# Fitting a minibinder to the helical face of an SCP2 domain

The surface this binder covers is mostly helical. It has a hydrophobic patch of valine, leucine, isoleucine and phenylalanine side chains, accompanied by a pair of threonines and several negatively charged aspartates. It belongs to a bacterial SCP2 domain-containing protein, and the design that meets it is a helical minibinder of 93 residues.

Target sequence: MTYADMFSEVKGMLAGADVSDIQEHLAYQFNIIGEAEGIFYAEVKEGKLYIEPYEYFDRDVMFICTADTLFKLAKGKTDPVLAFTTGKLKVEGNIDKALKLGDLLARKRKG

Starting binder: SSEVKKALKKAAKHFTEAAKKSKNNPKKFSKKEARKAAEELIEELLKNDPKAYKKLKKPIFETTMAANKYPPGDAHVYKALEKLAASIKKLLQ

The two are predicted to dock like this:
Amino acid sequence: MTYADMFSEVKGMLAGADVSDIQEHLAYQFNIIGEAEGIFYAEVKEGKLYIEPYEYFDRDVMFICTADTLFKLAKGKTDPVLAFTTGKLKVEGNIDKALKLGDLLARKRKG
Amino acid sequence: SSEVKKALKKAAKHFTEAAKKSKNNPKKFSKKEARKAAEELIEELLKNDPKAYKKLKKPIFETTMAANKYPPGDAHVYKALEKLAASIKKLLQ
């Protein structure tokens, strides 16, 4: 799997997320390690979701994980706090905003 | 809920003792044992009491971050462990 394939798949998994009720600005940096390594950001701004293959310098949270871990988290196959506790996910930044991402992913899976 | 209550009691005891070790005898503090205890608690609550999990996920997350960022004897570590233990005990009331 290439970075481009991984990024395209991530956008597809997240594109349906309904963030229209979210007024808070949320900026998440993802550093993918191993296969398909690379970076991207996910941003919630004014009720809209932006996913771009660029660094977000003044981000709220940075996540570091493998592509496999990212896909499992997005599909709800693993819990974010469990992944963090076991070392599969590294997290730096705002704890409350990191936890909000888990809530957003859960909403997408129901929708 | 007897199984959830047992898991909460086991975790409260573990994190109370971990906080004491971190503060008073940091060479005896085991980050690996603390992570394993947290993992076991998370798995039990996700399975059998998601409402309790929602209340505990923040203090678990905070404790993990402190343990990753600071050495065992640092106040950030033992205070986070104390707060986690207190949060678990509150659910047992």

Binder helix 2 lies against target D79, V81, L82 and T86, while helix 3 reaches from target D79 across F84, V91, I95 and L99 to D96 and D103. All structures and mutation effects here are computed rather than measured. Each mutant is made from the best design so far, called the parent, and compared with it.

## Around target L82 and T85

E39Q/I42A changes two helix 2 residues: E39 rests on target L82 and T86, and I42 on V81 and L82. The model predicts greatly impaired binding. Q39 keeps only T86, and A42 hardly reaches L82. Lost hydrophobic packing is a plausible cause, though either mutation could be responsible.

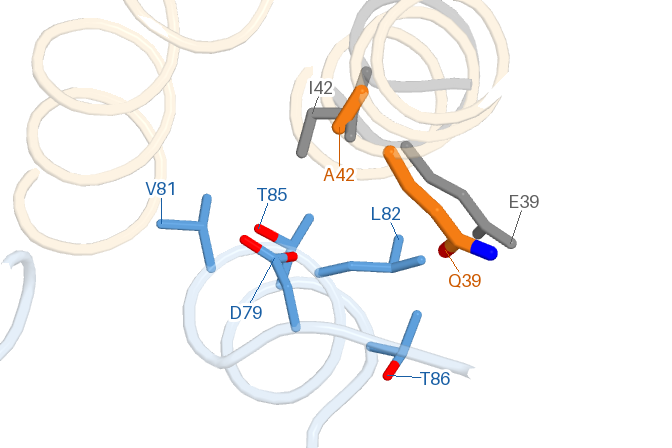
E39Q/I42A near target V81, L82 and T86, with old side chains in gray, new ones in orange and target residues in blue. The close-ups each come from a single predicted structure, whose polar contacts are dashed; the text counts only contacts that most of the models share.

In R35Y/E43W/L46N, the old R35 grazes target T85, E43 lies against L82, and L46 against D79. The combination is expected to lower affinity. Y35 and W43 touch much what their predecessors did, but N46 nearly loses D79, and binder E39 leaves L82. These losses may outweigh new helix 3 contacts with target V81 and F84.

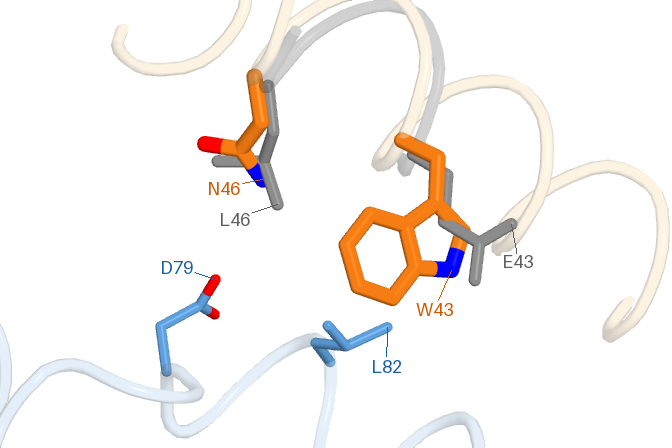
E43W and L46N beside target D79 and L82.

A38M/L46K replaces an alanine that just brushes target T85 and the leucine on D79. The pair compromises predicted affinity. M38 now meets T85 and K46 forms a salt bridge with D79, while binder I42 loses target V81. The added charge pair may not make up for disturbed packing.

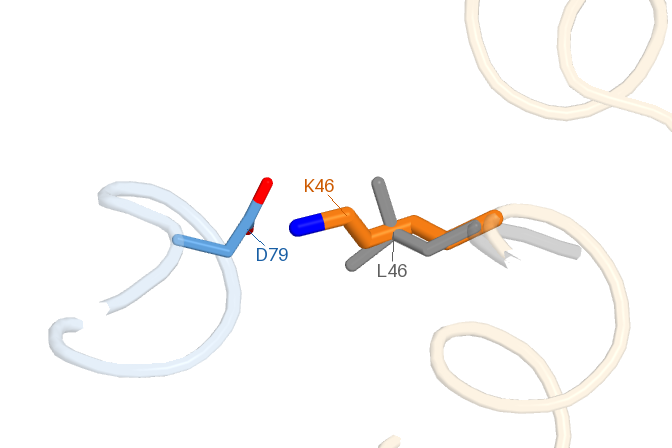
L46K next to target D79.

E43L alters only the glutamate lying against target L82. If it is made, binding is likely to be comparable. L43 keeps that contact, although binder E39 loses its own with L82. Position 43 apparently does not need a charge, but with no advantage to the leucine, the parent stays.

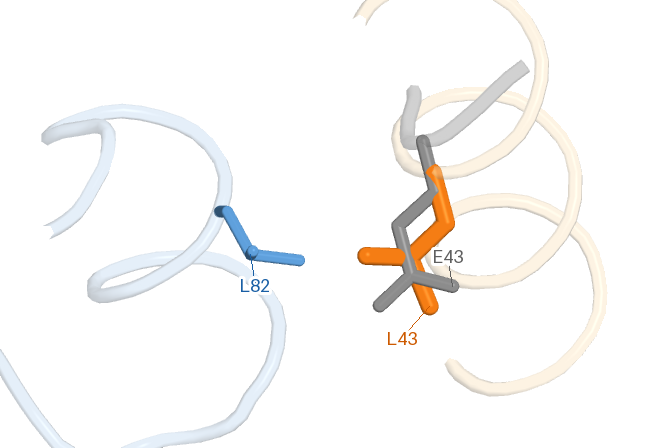
E43L next to target L82.

A38I/E39D/K57F spans both helices. A38 is near target T85, E39 touches L82 and T86, and K57 lies on L99 while pairing with D103. The model points to severely impaired binding. It cannot place the binder reliably, so the new contacts are unknown, but phenylalanine could not keep the salt bridge.

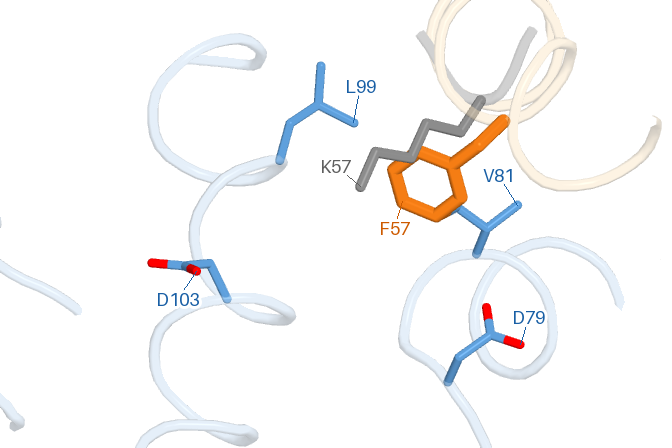
K57F with target V81, L99 and D103.

I42S/M65S puts serines where I42 meets target V81 and L82 and where M65 meets F84 and I95. This is expected to lower affinity sharply. S42 only skims L82, and S65 keeps F84 but loses I95. Despite new contacts from binder L46 and K57, small polar side chains probably cover this oily surface poorly.

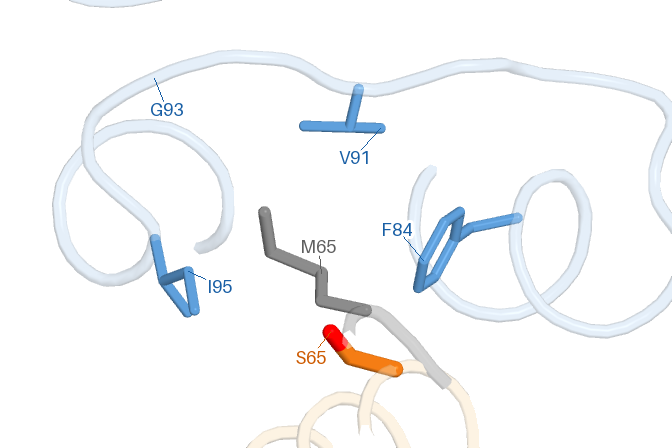
M65S among target F84, V91 and I95.

R35I swaps out the arginine at the fringe of target T85. The mutation boosts predicted affinity, and this mutant becomes the parent. I35 settles against T85, which neither arginine nor the earlier tyrosine does. A compact, branched hydrocarbon may be a better match for the threonine's methyl group.

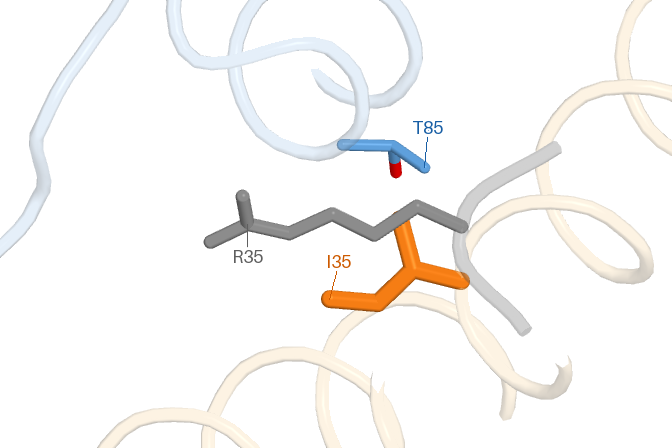
R35I beside target T85.

## Across target F84 to D96 and D103

I42F/E62W/N68Y introduces three aromatic residues. In the parent, I42 contacts target V81, L82 and T85, E62 contacts I95, and N68 grazes F84. With these mutations, binding is likely to be much poorer. No dependable bound arrangement emerges, so crowding by the larger side chains is only a guess.

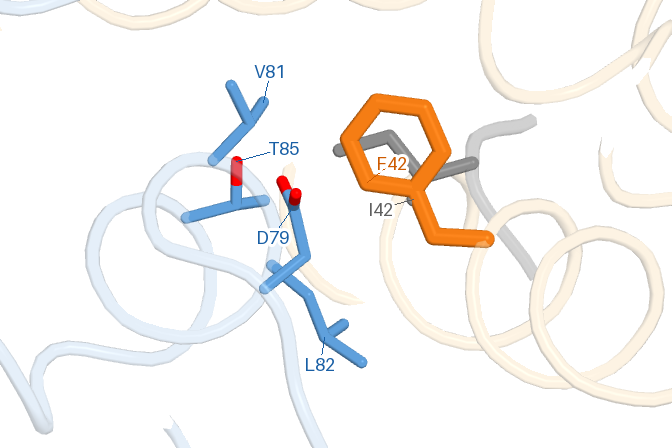
I42F with target V81, L82 and T85.

A38Q/K58R changes the alanine near target T85 and a lysine that pairs with D96 and leans on L99. The model predicts improved binding, and both mutations join R35I in the parent. Q38 reaches T85, while R58 retains both of the lysine's partners. Binder T64 gains a hydrogen bond to T85 and I60 meets V81, as I42, E43 and F61 lose target T85, L82 and A98, respectively. A better fit around T85 may contribute, but neither mutation can be credited alone.

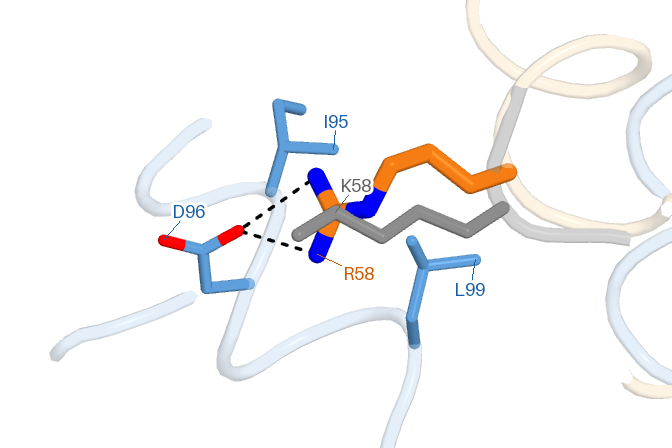
K58R near target I95, D96 and L99.

I42A/R58Q replaces the isoleucine on target L82 and the arginine on D96 and L99. It is expected to lower affinity substantially. A42 and Q58 scarcely reach L82 and L99, the salt bridge disappears, and binder F61 loses target V91. Both helices seem to loosen their hold.

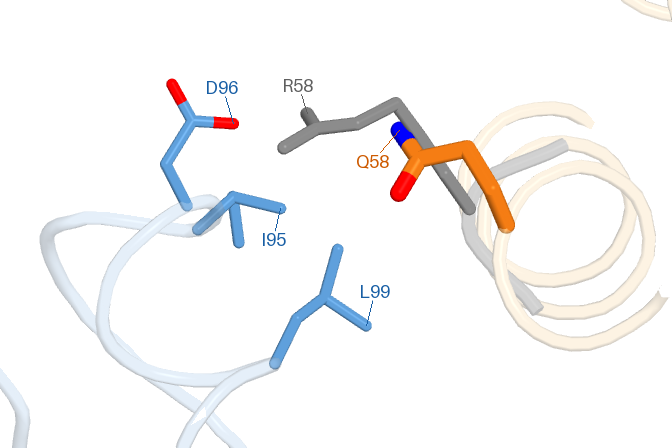
R58Q near target I95, D96 and L99.

K57I/N68M exchanges the lysine paired with target D103 and the asparagine skimming F84. The mutations badly compromise modelled affinity. I57 lies against V81 and L99, and M68 against F84, but the salt bridge is gone, and binder E39 and F61 lose T86 and V81, respectively. Extra hydrophobic contact appears to be a poor trade for these interactions.

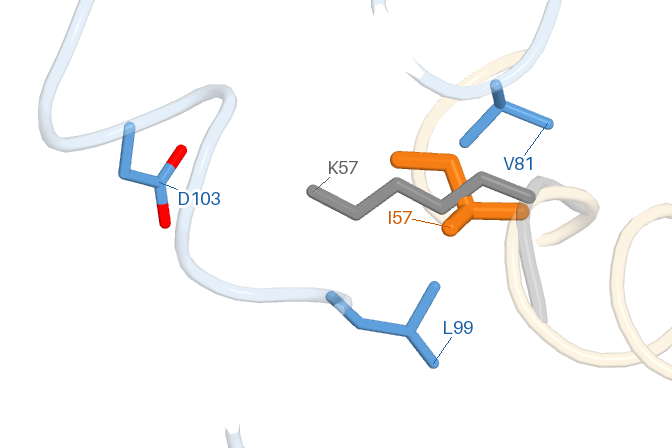
K57I among target V81, L99 and D103.

## The target's D79 loop and nearby helices

In I42V/Y53V, the old I42 touches target L82, while Y53 rests on D79 and hydrogen bonds to it. With both valines in place, binding is likely to be far poorer. V42 contacts V81 and L82, and V53 contacts V81 instead of D79. Binder K54 takes over target D103 from K57, and T64 loses its hydrogen bond to T85, suggesting that helix 3 sits less favorably.

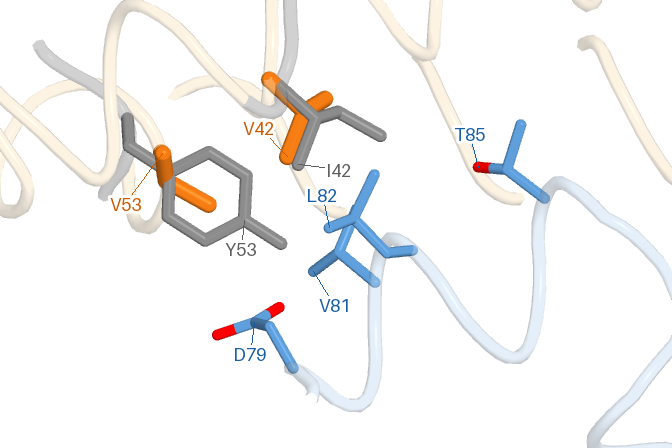
I42V/Y53V near target D79, V81 and L82.

L46R/K57F/R58S changes a partner of each interface aspartate: L46 touches target D79, K57 pairs with D103, and R58 pairs with D96 while touching L99. Computed binding is heavily impaired. The binder's placement is too uncertain to read contacts from, though removing both salt bridges is a reasonable suspect.

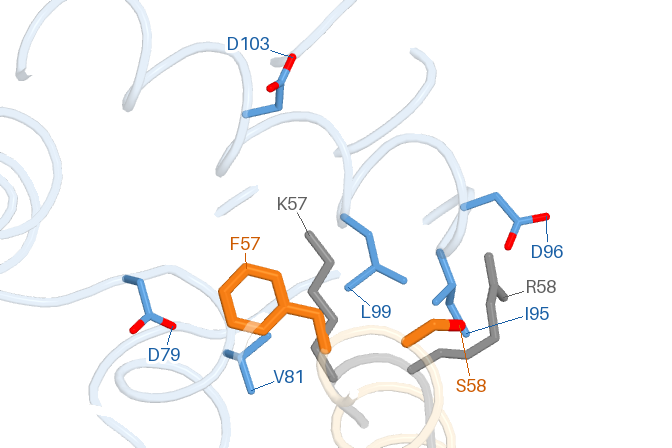
K57F and R58S with target D96, L99 and D103.

L46H/Y53K/I60F alters both residues on target D79, along with the isoleucine on V81. The set is expected to reduce affinity greatly. H46 leaves D79 and only brushes target G76, K53 forms a salt bridge with D79, and F60 stays on V81. As with L46K, a positive charge may be no substitute for snug packing around this loop.

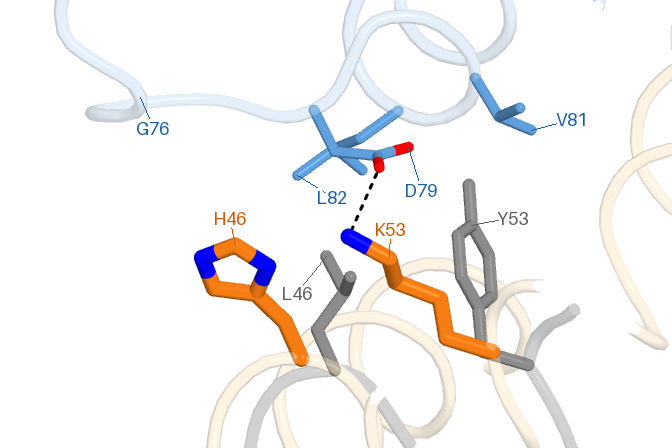
Y53K and L46H near target G76, D79 and V81.

E39L changes just the glutamate against target L82 and T86. The mutation strongly compromises predicted affinity. L39 keeps T86 but trades L82 for T85, while binder I35 and Q38 both lose T85 and F61 loses V81. Leucine may displace its neighbors. Glutamine and aspartate also appear here in poorer mutants, so glutamate's particular length and charge could matter.

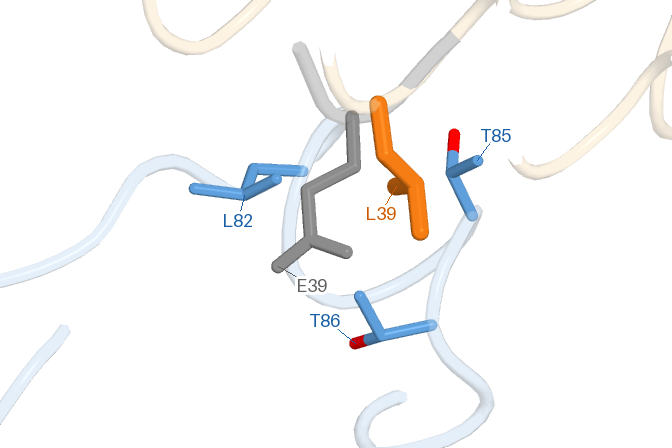
E39L beside target L82, T85 and T86.

Y53F/S87A/L91V removes the tyrosine hydroxyl at a position hydrogen bonded to target D79, and changes two binder helix 4 residues that have no lasting target contact. Binding is predicted to be better, and all three mutations enter the parent. F53 still lies on D79 and adds V81, which binder F61 gives up, while I42 regains T85. Together with the valine and lysine mutants, this suggests that the ring matters more than the hydrogen bond, although the helix 4 mutations could help indirectly.

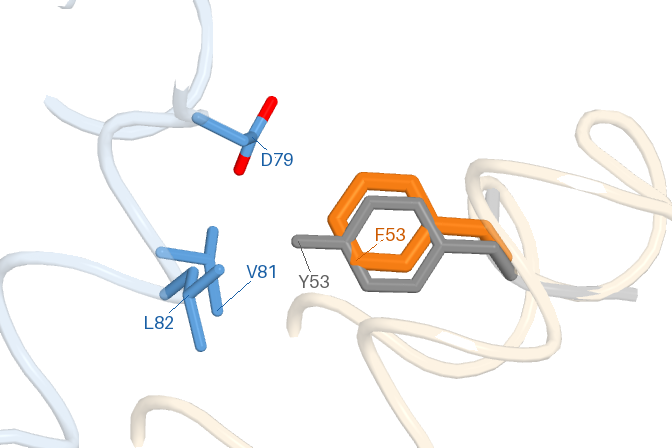
Y53F beside target D79, V81 and L82.

R58Y/I60T replaces the arginine on target D96 and L99 and the isoleucine on V81. The model predicts much weaker binding. It finds no trustworthy position for the binder, so only chemistry offers a possible reason: tyrosine cannot keep the salt bridge, and threonine presents less hydrophobic surface to V81.

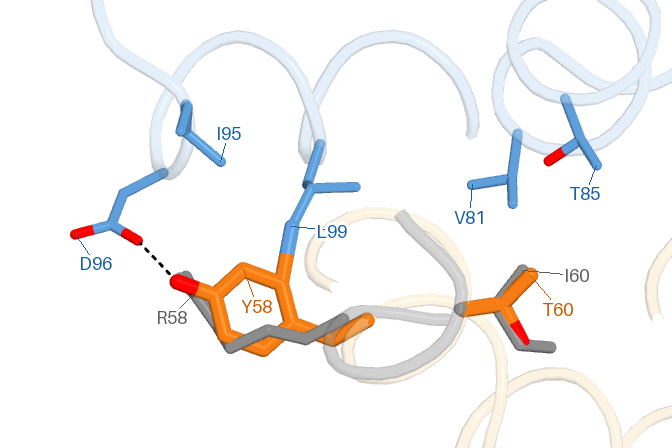
R58Y/I60T with target V81, D96 and L99.

## The whole interface

The best design carries R35I/A38Q/Y53F/K58R/S87A/L91V, and its predicted binding is far better than that of the starting binder, with a confidently modelled interface.

Final binder: SSEVKKALKKAAKHFTEAAKKSKNNPKKFSKKEAIKAQEELIEELLKNDPKAFKKLKRPIFETTMAANKYPPGDAHVYKALEKLAAAIKKVLQ

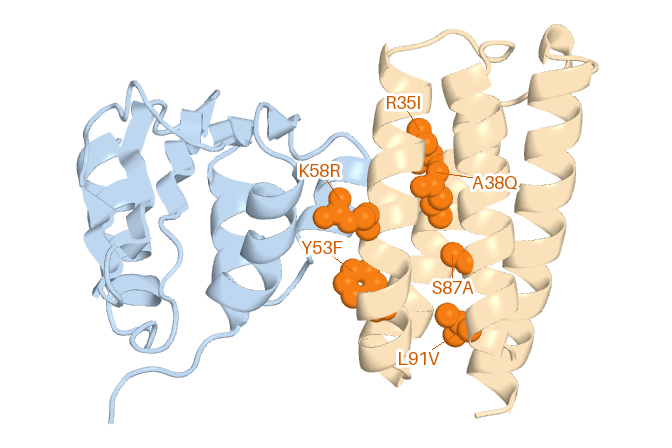
The final complex, with the target in pale blue, the binder in pale orange and side chains that differ from the start as orange spheres.

The predictions favor a hydrophobic center. Binder F61 covers target F84, V91, I95 and L99, supported by M65 on F84 and I95, I60 on V81, and I42 on L82 and T85. Around the target's threonines, they favor a branched hydrophobic residue at binder position 35 and glutamate at 39, the two preferences backed by single mutations. Binder Q38 and the hydrogen-bonding T64 complete the contact with T85. F61 and T64 are never mutated, so their roles rest on the modelled structure alone.

The target's aspartates seem to want different partners. D96 and D103 suit long, positive side chains at binder positions 58 and 57, whereas the D79 loop fares best against leucine at 46 and an aromatic ring at 53. Binder position 43 accepts either glutamate or leucine.

The changes to avoid, judged mostly from combined mutations, are shrinking or enlarging I42, replacing E39, removing the charge at 57 or 58, putting small polar residues at 60 or 65, and trading the packing on target D79 for a salt bridge.